User: What surface of NapD, a chaperone from Alphaproteobacteria, is this nanobody meant to cover?

Target: MSISSLVMHVRPEAIDAVTVALGEFEGVELHAVTEDSRLVVTVDQPDNRKASDTLTRLQGLSGVLNASLIYNYFEPDTDAKEEGDDSL

Starting nanobody: QVQLVESGGGLVQSGDSLRLSCTASGRLSDYLAMGWYRQAPGKRRELVADIDINGGTLYADSVKGRFTISRDNTKDTVYLQMNSLKPEDTAVYYCNALARSDYKEYWGKGTQVTVSS

This is the structural model for those sequences.
Amino acid sequence: MSISSLVMHVRPEAIDAVTVALGEFEGVELHAVTEDSRLVVTVDQPDNRKASDTLTRLQGLSGVLNASLIYNYFEPDTDAKEEGDDSL
Amino acid sequence: QVQLVESGGGLVQSGDSLRLSCTASGRLSDYLAMGWYRQAPGKRRELVADIDINGGTLYADSVKGRFTISRDNTKDTVYLQMNSLKPEDTAVYYCNALARSDYKEYWGKGTQVTVSS
Repeated sequence: MSISSLVMHVRPEAIDAVTVALGEFEGVELHAVTEDSRLVVTVDQPDNRKASDTLTRLQGLSGVLNASLIYNYFEPDTDAKEEGDDSL
Repeated sequence: QVQLVESGGGLVQSGDSLRLSCTASGRLSDYLAMGWYRQAPGKRRELVADIDINGGTLYADSVKGRFTISRDNTKDTVYLQMNSLKPEDTAVYYCNALARSDYKEYWGKGTQVTVSS
């Protein structure tokens, strides 16, 4: 399970088109569009590889200046917590 | 309540350098991204540089190679180092921040940068 939070910068004239395009992506949700053309987006995918593939496709949308990974939560299907790092 | 305080603006000559500072209330980890925008008289406000919470950067084409955005989490401050300034860089420079808590953008009051020939 991989949940990523992104901030996308989009050209102002492309916001409507990008917003529509985001609706075509499985596991992608738009949370906010700001006055200065930042979009707050989450990517919920089965694993980090699919999340990375999705991020790459979002970065390639016409009018997207960048898509910054802000936060990523990843939980593997198998819990190996016993030998997980407890260090700070 | 988000507060952003800019400093470092002034009058300089073409070719000079300036460093702008923006100190944010709370901690920089409270903001998903921070950046600098500028507005010259009669023009629309435009992005100059942006830095996200993890240090990823974005620059306007007109300033690439001359301007550097950076952050110091220990001082809760974002900097814009402006080198090789040109008269075209004359504008009011605004600090901007995207708050994590409400996904809203907040603005400083701006600092004037004037570059004479």

Reply: The site is mostly beta strand, spanning the target's Val7 and His9, His31 to Val40, and Leu65 to Tyr71, with Glu35 and Asp36 in a loop. Numbering runs sequentially along each chain, without an antibody scheme. All structures and binding effects here are computed predictions, not experimental findings.

The starting nanobody has no reliable pose. It is our first reference, the best design so far, on which each trial builds.

User: Would changing the binder's Leu32 to Ile and Tyr103 to Leu be expected to raise or lower binding?

Reply: Lower it, the predictions suggest. These CDR1 and CDR3 changes leave the pose uncertain, so no contacts explain the drop.

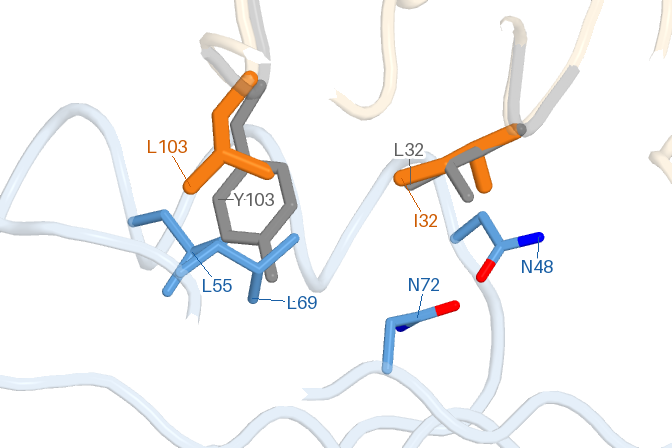
Leu32 to Ile and Tyr103 to Leu near target Leu55 and Leu69, with the old binder overlaid on the new pose; old side chains are gray, new ones orange and target residues blue. Throughout, dashed lines are the polar contacts of just the one model drawn; the text counts only contacts that most of the models share.

User: I'm worried Met34 to Phe with Asp50 to Asn might wreck predicted binding. Should I be?

Reply: Yes, binding is predicted to worsen. CDR1 gains a ring and CDR2 loses a charge, but without a dependable pose the cause is unclear.

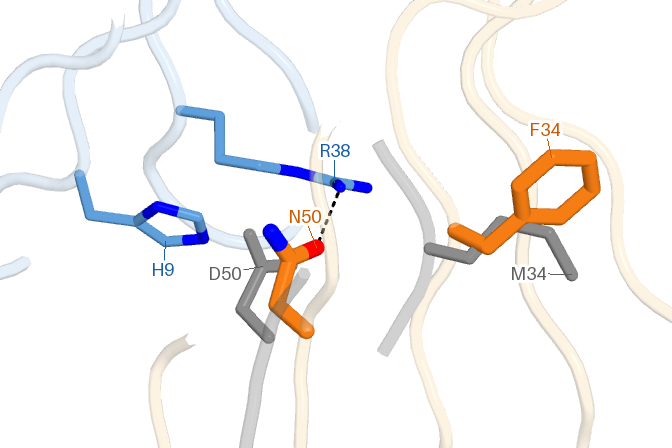
Met34 to Phe and Asp50 to Asn, with target His9 and Arg38.

User: Say whether Ala33 to Thr hurts or helps.

Reply: It hurts, by prediction. A small, branched polar residue here in CDR1 still gives no settled pose to interpret.

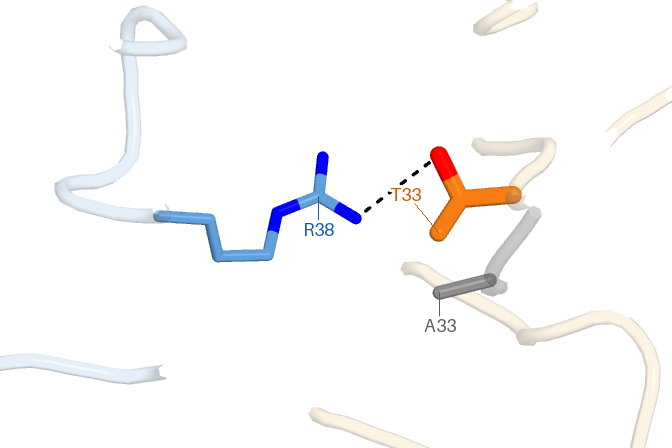
Ala33 to Thr, with target Arg38.

User: Is Leu98 to Phe with Glu105 to Tyr predicted to raise or lower binding?

Reply: A drop is expected. With these aromatic rings in CDR3 the placement stays uncertain, and the starting design remains the reference.

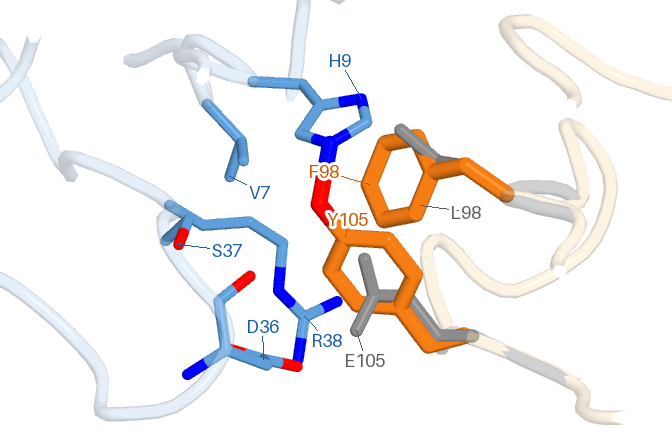
Leu98 to Phe and Glu105 to Tyr near target Val7, Asp36 and Arg38, with the old binder overlaid on the new pose.

User: Should I worry about Ala33 to Glu?

Reply: No, it is predicted to enhance binding. A well-defined pose appears, with Glu33 resting against the target's Val7, hydrogen bonding to His9 and forming a salt bridge with Arg38. A long acidic side chain probably anchors the binder by reaching both polar partners. This becomes the reference.

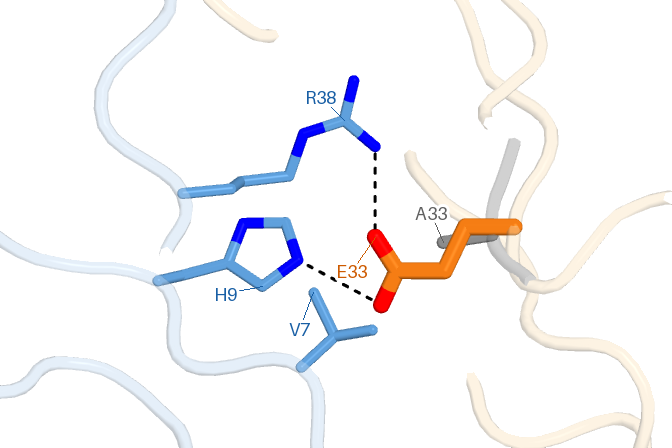
Ala33 to Glu, with target Val7, His9 and Arg38.

User: Does Asn96 to Lys hurt or help?

Reply: It hurts badly in the prediction. Asn96, in CDR3, hydrogen bonds to the target's Arg38, and with Lys the pose becomes unreliable. A positive charge beside that arginine is plausibly repelled.

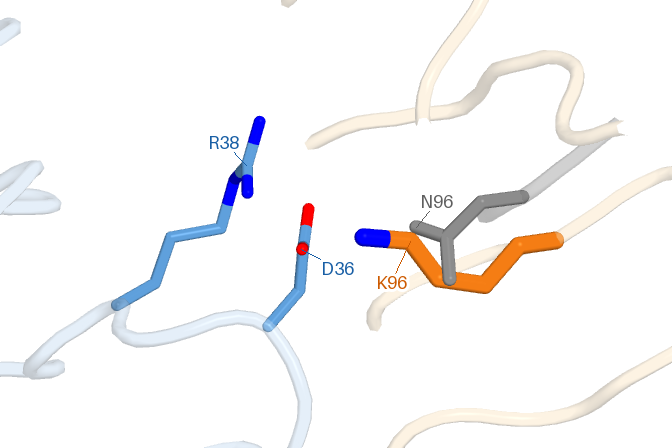
Asn96 to Lys, with target Asp36 and Arg38.

User: Which way would Glu105 to Asp be expected to move binding?

Reply: Sharply down, by prediction. Glu105 touches the target's Thr34, hydrogen bonds to the Glu35 backbone and forms a salt bridge with Arg38, but lies near the like charges of Glu35 and Asp36. Asp gives no clear pose, perhaps because it keeps the repulsion while lacking the reach for those bonds.

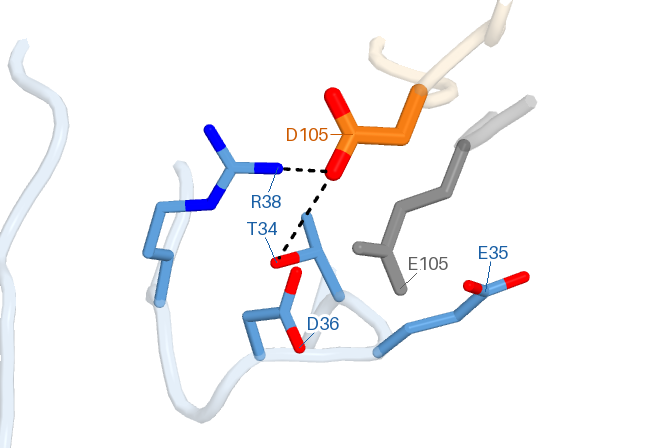
Glu105 to Asp, with target Thr34, Glu35, Asp36 and Arg38.

User: Could Asp52 to Tyr wreck predicted binding?

Reply: Yes, a large loss is predicted. Asp52, in CDR2, lies against the target's Ile70, and with Tyr the docking turns uncertain. The spot may not accommodate a bulky ring.

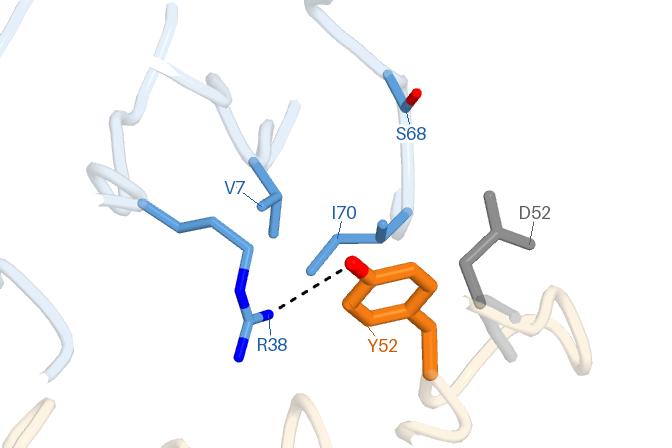
Asp52 to Tyr, with target Ser68 and Ile70.

User: Say whether Asn54 to Val with Leu58 to Thr hurts or helps.

Reply: It is expected to hurt greatly, and the pose is lost. In CDR2, Asn54 hydrogen bonds to the backbone of the target's Leu69 and Ile70, while Leu58 contacts His9 and Asn66. Valine's side chain cannot make such bonds and threonine offers less nonpolar surface, so either could be responsible.

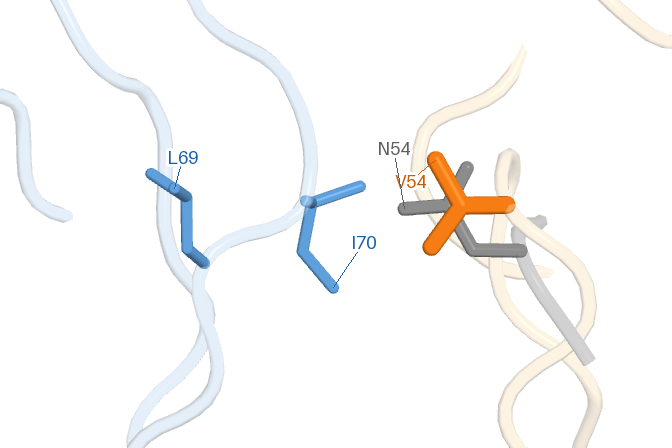
Asn54 to Val, with target Leu69 and Ile70.

User: Would Glu105 to Ser be expected to raise or lower binding?

Reply: Raise it, the predictions suggest. Ser105 gives up the glutamate's contacts, including the salt bridge, and hydrogen bonds to the target's Asp36. The binder's Asn96 gains a bond to Asp36 too, while its framework Tyr37 loses one. Removing negative charge beside the acidic loop, which Asp fails to do, seems worth more than the bridge. Ser105 joins the reference.

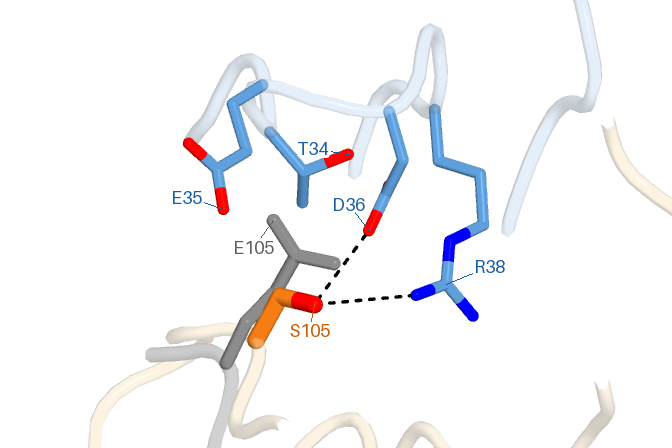
Glu105 to Ser, with target Thr34, Glu35, Asp36 and Arg38.

User: I'm worried about Leu32 to Phe. Should I be?

Reply: No, it seems to leave predicted binding about the same. Leu32 touches the target's Val7, and Phe extends to Ile70 as well, without evident benefit. The reference keeps Leu.

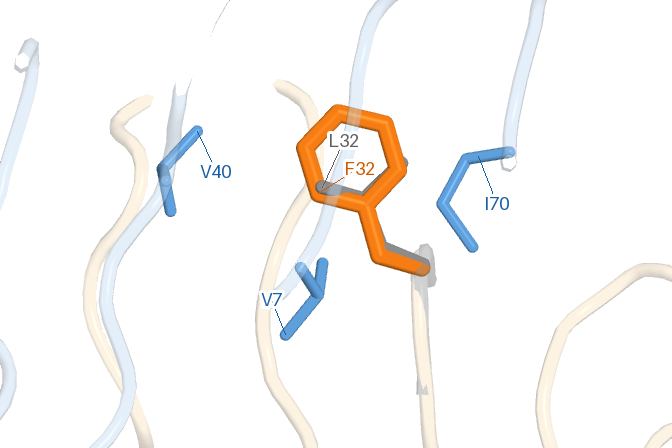
Leu32 to Phe, with target Val7, Val40 and Ile70.

User: Does Glu33 to Thr with Leu98 to Phe hurt or help?

Reply: It hurts severely in the prediction, leaving no trustworthy pose. Thr cannot reproduce Glu33's salt bridge to the target's Arg38, and Phe may crowd Leu98's place against Val7 and Arg38. Their shares cannot be separated.

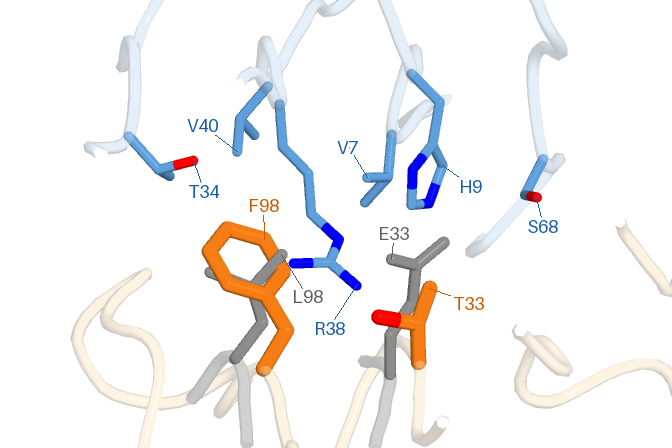
Glu33 to Thr and Leu98 to Phe, with target Val7, His9 and Arg38.

User: Is Asp50 to Thr with Ser105 to Tyr predicted to raise or lower binding?

Reply: It is expected to lower it greatly. Asp50 sits against the target's His9 and forms a salt bridge with Arg38, while Ser105 bonds to Asp36. The variant has no clear pose, which could reflect the missing charge, the added bulk or both.

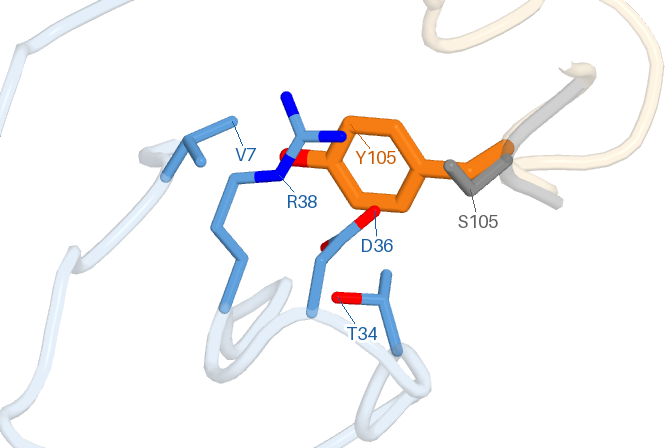
Ser105 to Tyr near target Asp36 and Arg38, with the variant overlaid on the earlier pose.

User: Is Glu33 to Leu cause for worry?

Reply: Yes, binding is predicted to fall steeply, and the pose is no longer defined. Leu could cover the target's Val7 but cannot bond to His9 or Arg38. With Ala and Thr also giving no firm pose, the carboxylate looks essential.

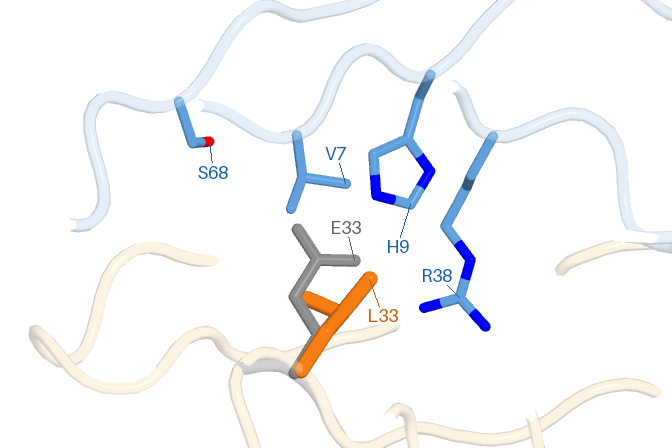
Glu33 to Leu near target Val7, His9 and Arg38, with the variant overlaid on the earlier pose.

User: Say whether Leu58 to Phe with Arg100 to Glu hurts or helps.

Reply: It helps, by prediction. Phe58 keeps leucine's contacts with the target's His9 and Asn66 and reaches Leu65 too. Position 100, in CDR3, makes no consistent contact as Arg or Glu. The wider packing is a plausible cause, but the charge reversal may contribute. Both changes carry forward.

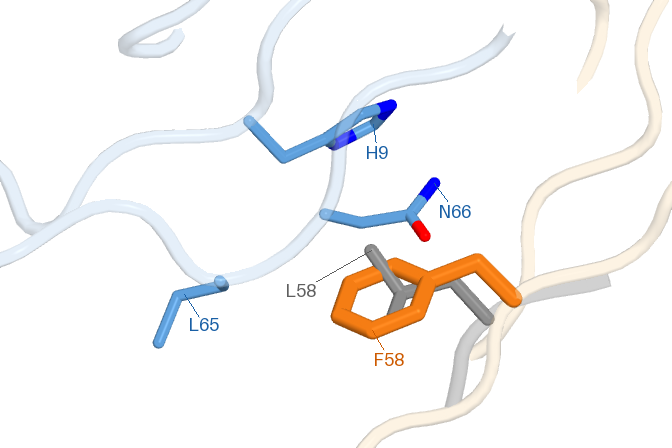
Leu58 to Phe, with target His9, Leu65 and Asn66.

User: Would Tyr103 to Leu now be expected to raise or lower binding?

Reply: Neither; predicted binding stays about unchanged. Tyr103 covers the target's His31, Ala32 and Val40, and Leu retains Ala32 and Val40. The binder's Leu32 also slips off the target's Val7, and Phe58 off His9. The reference stands.

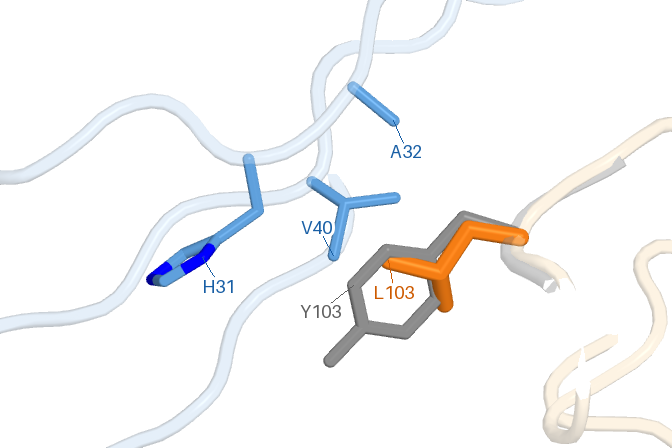
Tyr103 to Leu, with target His31, Ala32 and Val40.

User: Might Leu32 to Phe together with Tyr103 to Leu wreck predicted binding?

Reply: No, the pair is predicted to enhance it. The binder's Phe32 spreads beyond the target's Val7 to Ile70 and Tyr71, and Leu103 keeps tyrosine's contacts with His31, Ala32 and Val40, though Ser105 loses a hydrogen bond to the target's Arg38. Neither change helps alone, although Phe32 is tried singly only on an earlier reference. Perhaps a larger residue here and a smaller one there seat the binder better. Both enter the reference.

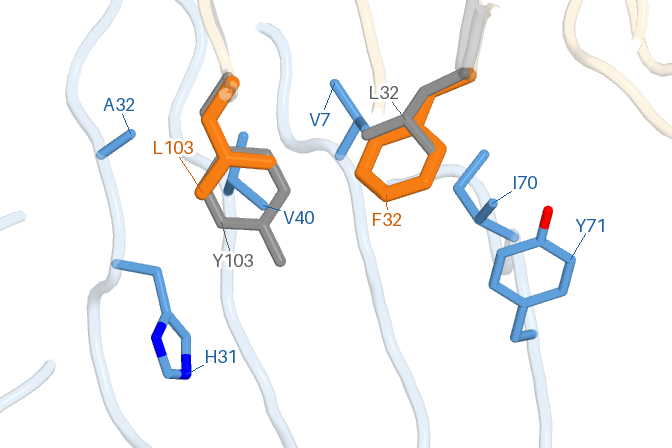
Leu32 to Phe and Tyr103 to Leu, with target Val7, His31, Ala32, Val40, Ile70 and Tyr71.

User: Does Leu98 to Ile with Leu103 to Tyr hurt or help?

Reply: It hurts greatly in the prediction. Ile98 adds the target's Val40 to its Val7 and Arg38 contacts, while Tyr103 misses Ala32. The binder's Phe32 also gains Val40, and Tyr37 engages Arg38. However, Glu33 and Asp50 stop packing against the target's His9, and Glu33 loses a hydrogen bond to Ser68. The new contacts may come at the cost of disturbing that polar centre.

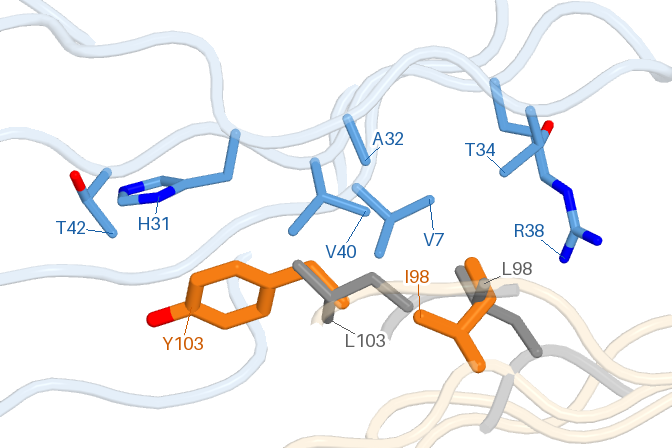
Leu98 to Ile and Leu103 to Tyr, with target Val7, His31, Ala32, Arg38 and Val40.

User: Would Asp52 to Arg with Phe58 to Leu be expected to raise or lower binding?

Reply: Lower it, by prediction. Arg52 leaves the target's Ile70 to touch Ser68 and hydrogen bond to Asn66, while Leu58 falls short of Leu65. The binder's Asp50 loses both His9 and its salt bridge with Arg38, and Glu33 loses its Ser68 bond. Those losses probably outweigh the new bond, though neither change can be singled out.

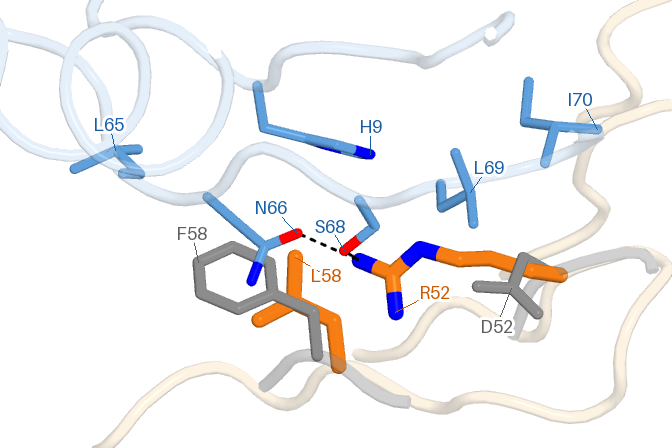
Asp52 to Arg and Phe58 to Leu, with target His9, Leu65, Asn66, Ser68 and Ile70.

User: Which design is best overall, and what does this target want?

Reply: The best carries Leu32 to Phe, Ala33 to Glu, Leu58 to Phe, Arg100 to Glu, Tyr103 to Leu and Glu105 to Ser. It has a well-defined modelled interface and is predicted to bind far better than the start.

Final nanobody: QVQLVESGGGLVQSGDSLRLSCTASGRLSDYFEMGWYRQAPGKRRELVADIDINGGTFYADSVKGRFTISRDNTKDTVYLQMNSLKPEDTAVYYCNALAESDLKSYWGKGTQVTVSS

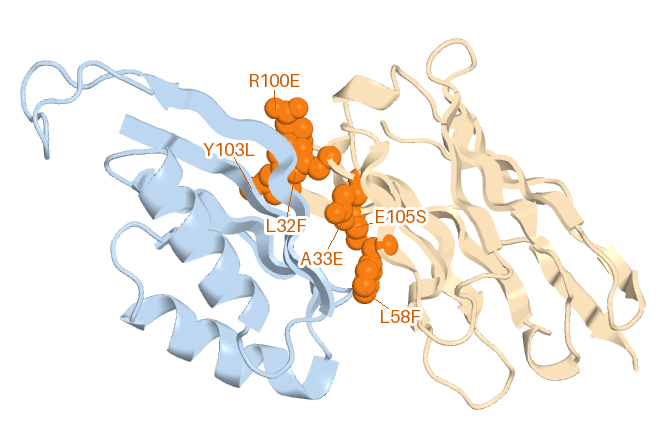
The final complex, with the target pale blue, the binder pale orange and side chains that differ from the start as orange spheres.

The predictions favor acids facing the target's His9 and Arg38, above all the binder's Glu33, supported by Asp50. They favor neutral hydrogen bonders, Asn96 and Ser105, beside the target's Asp36, and Asn54 along the backbone of Leu69 and Ile70. Framework Tyr37 and Trp107 also meet the acidic loop, and in this design Glu100 hydrogen bonds to the target's Tyr71.

Around that centre they favor fitted nonpolar side chains: Phe32 over the target's Val7, Ile70 and Tyr71, paired with Leu103 over His31, Ala32 and Val40; Phe58 reaching Leu65; and Leu98 against Val7 and Arg38.

They disfavor losing the acid at binder position 33, a positive charge at 96, an acid at 105 and a bulky ring at 52. Replacing Asp50, Asn54 or Leu98 also fares poorly, though these are only tried alongside other changes.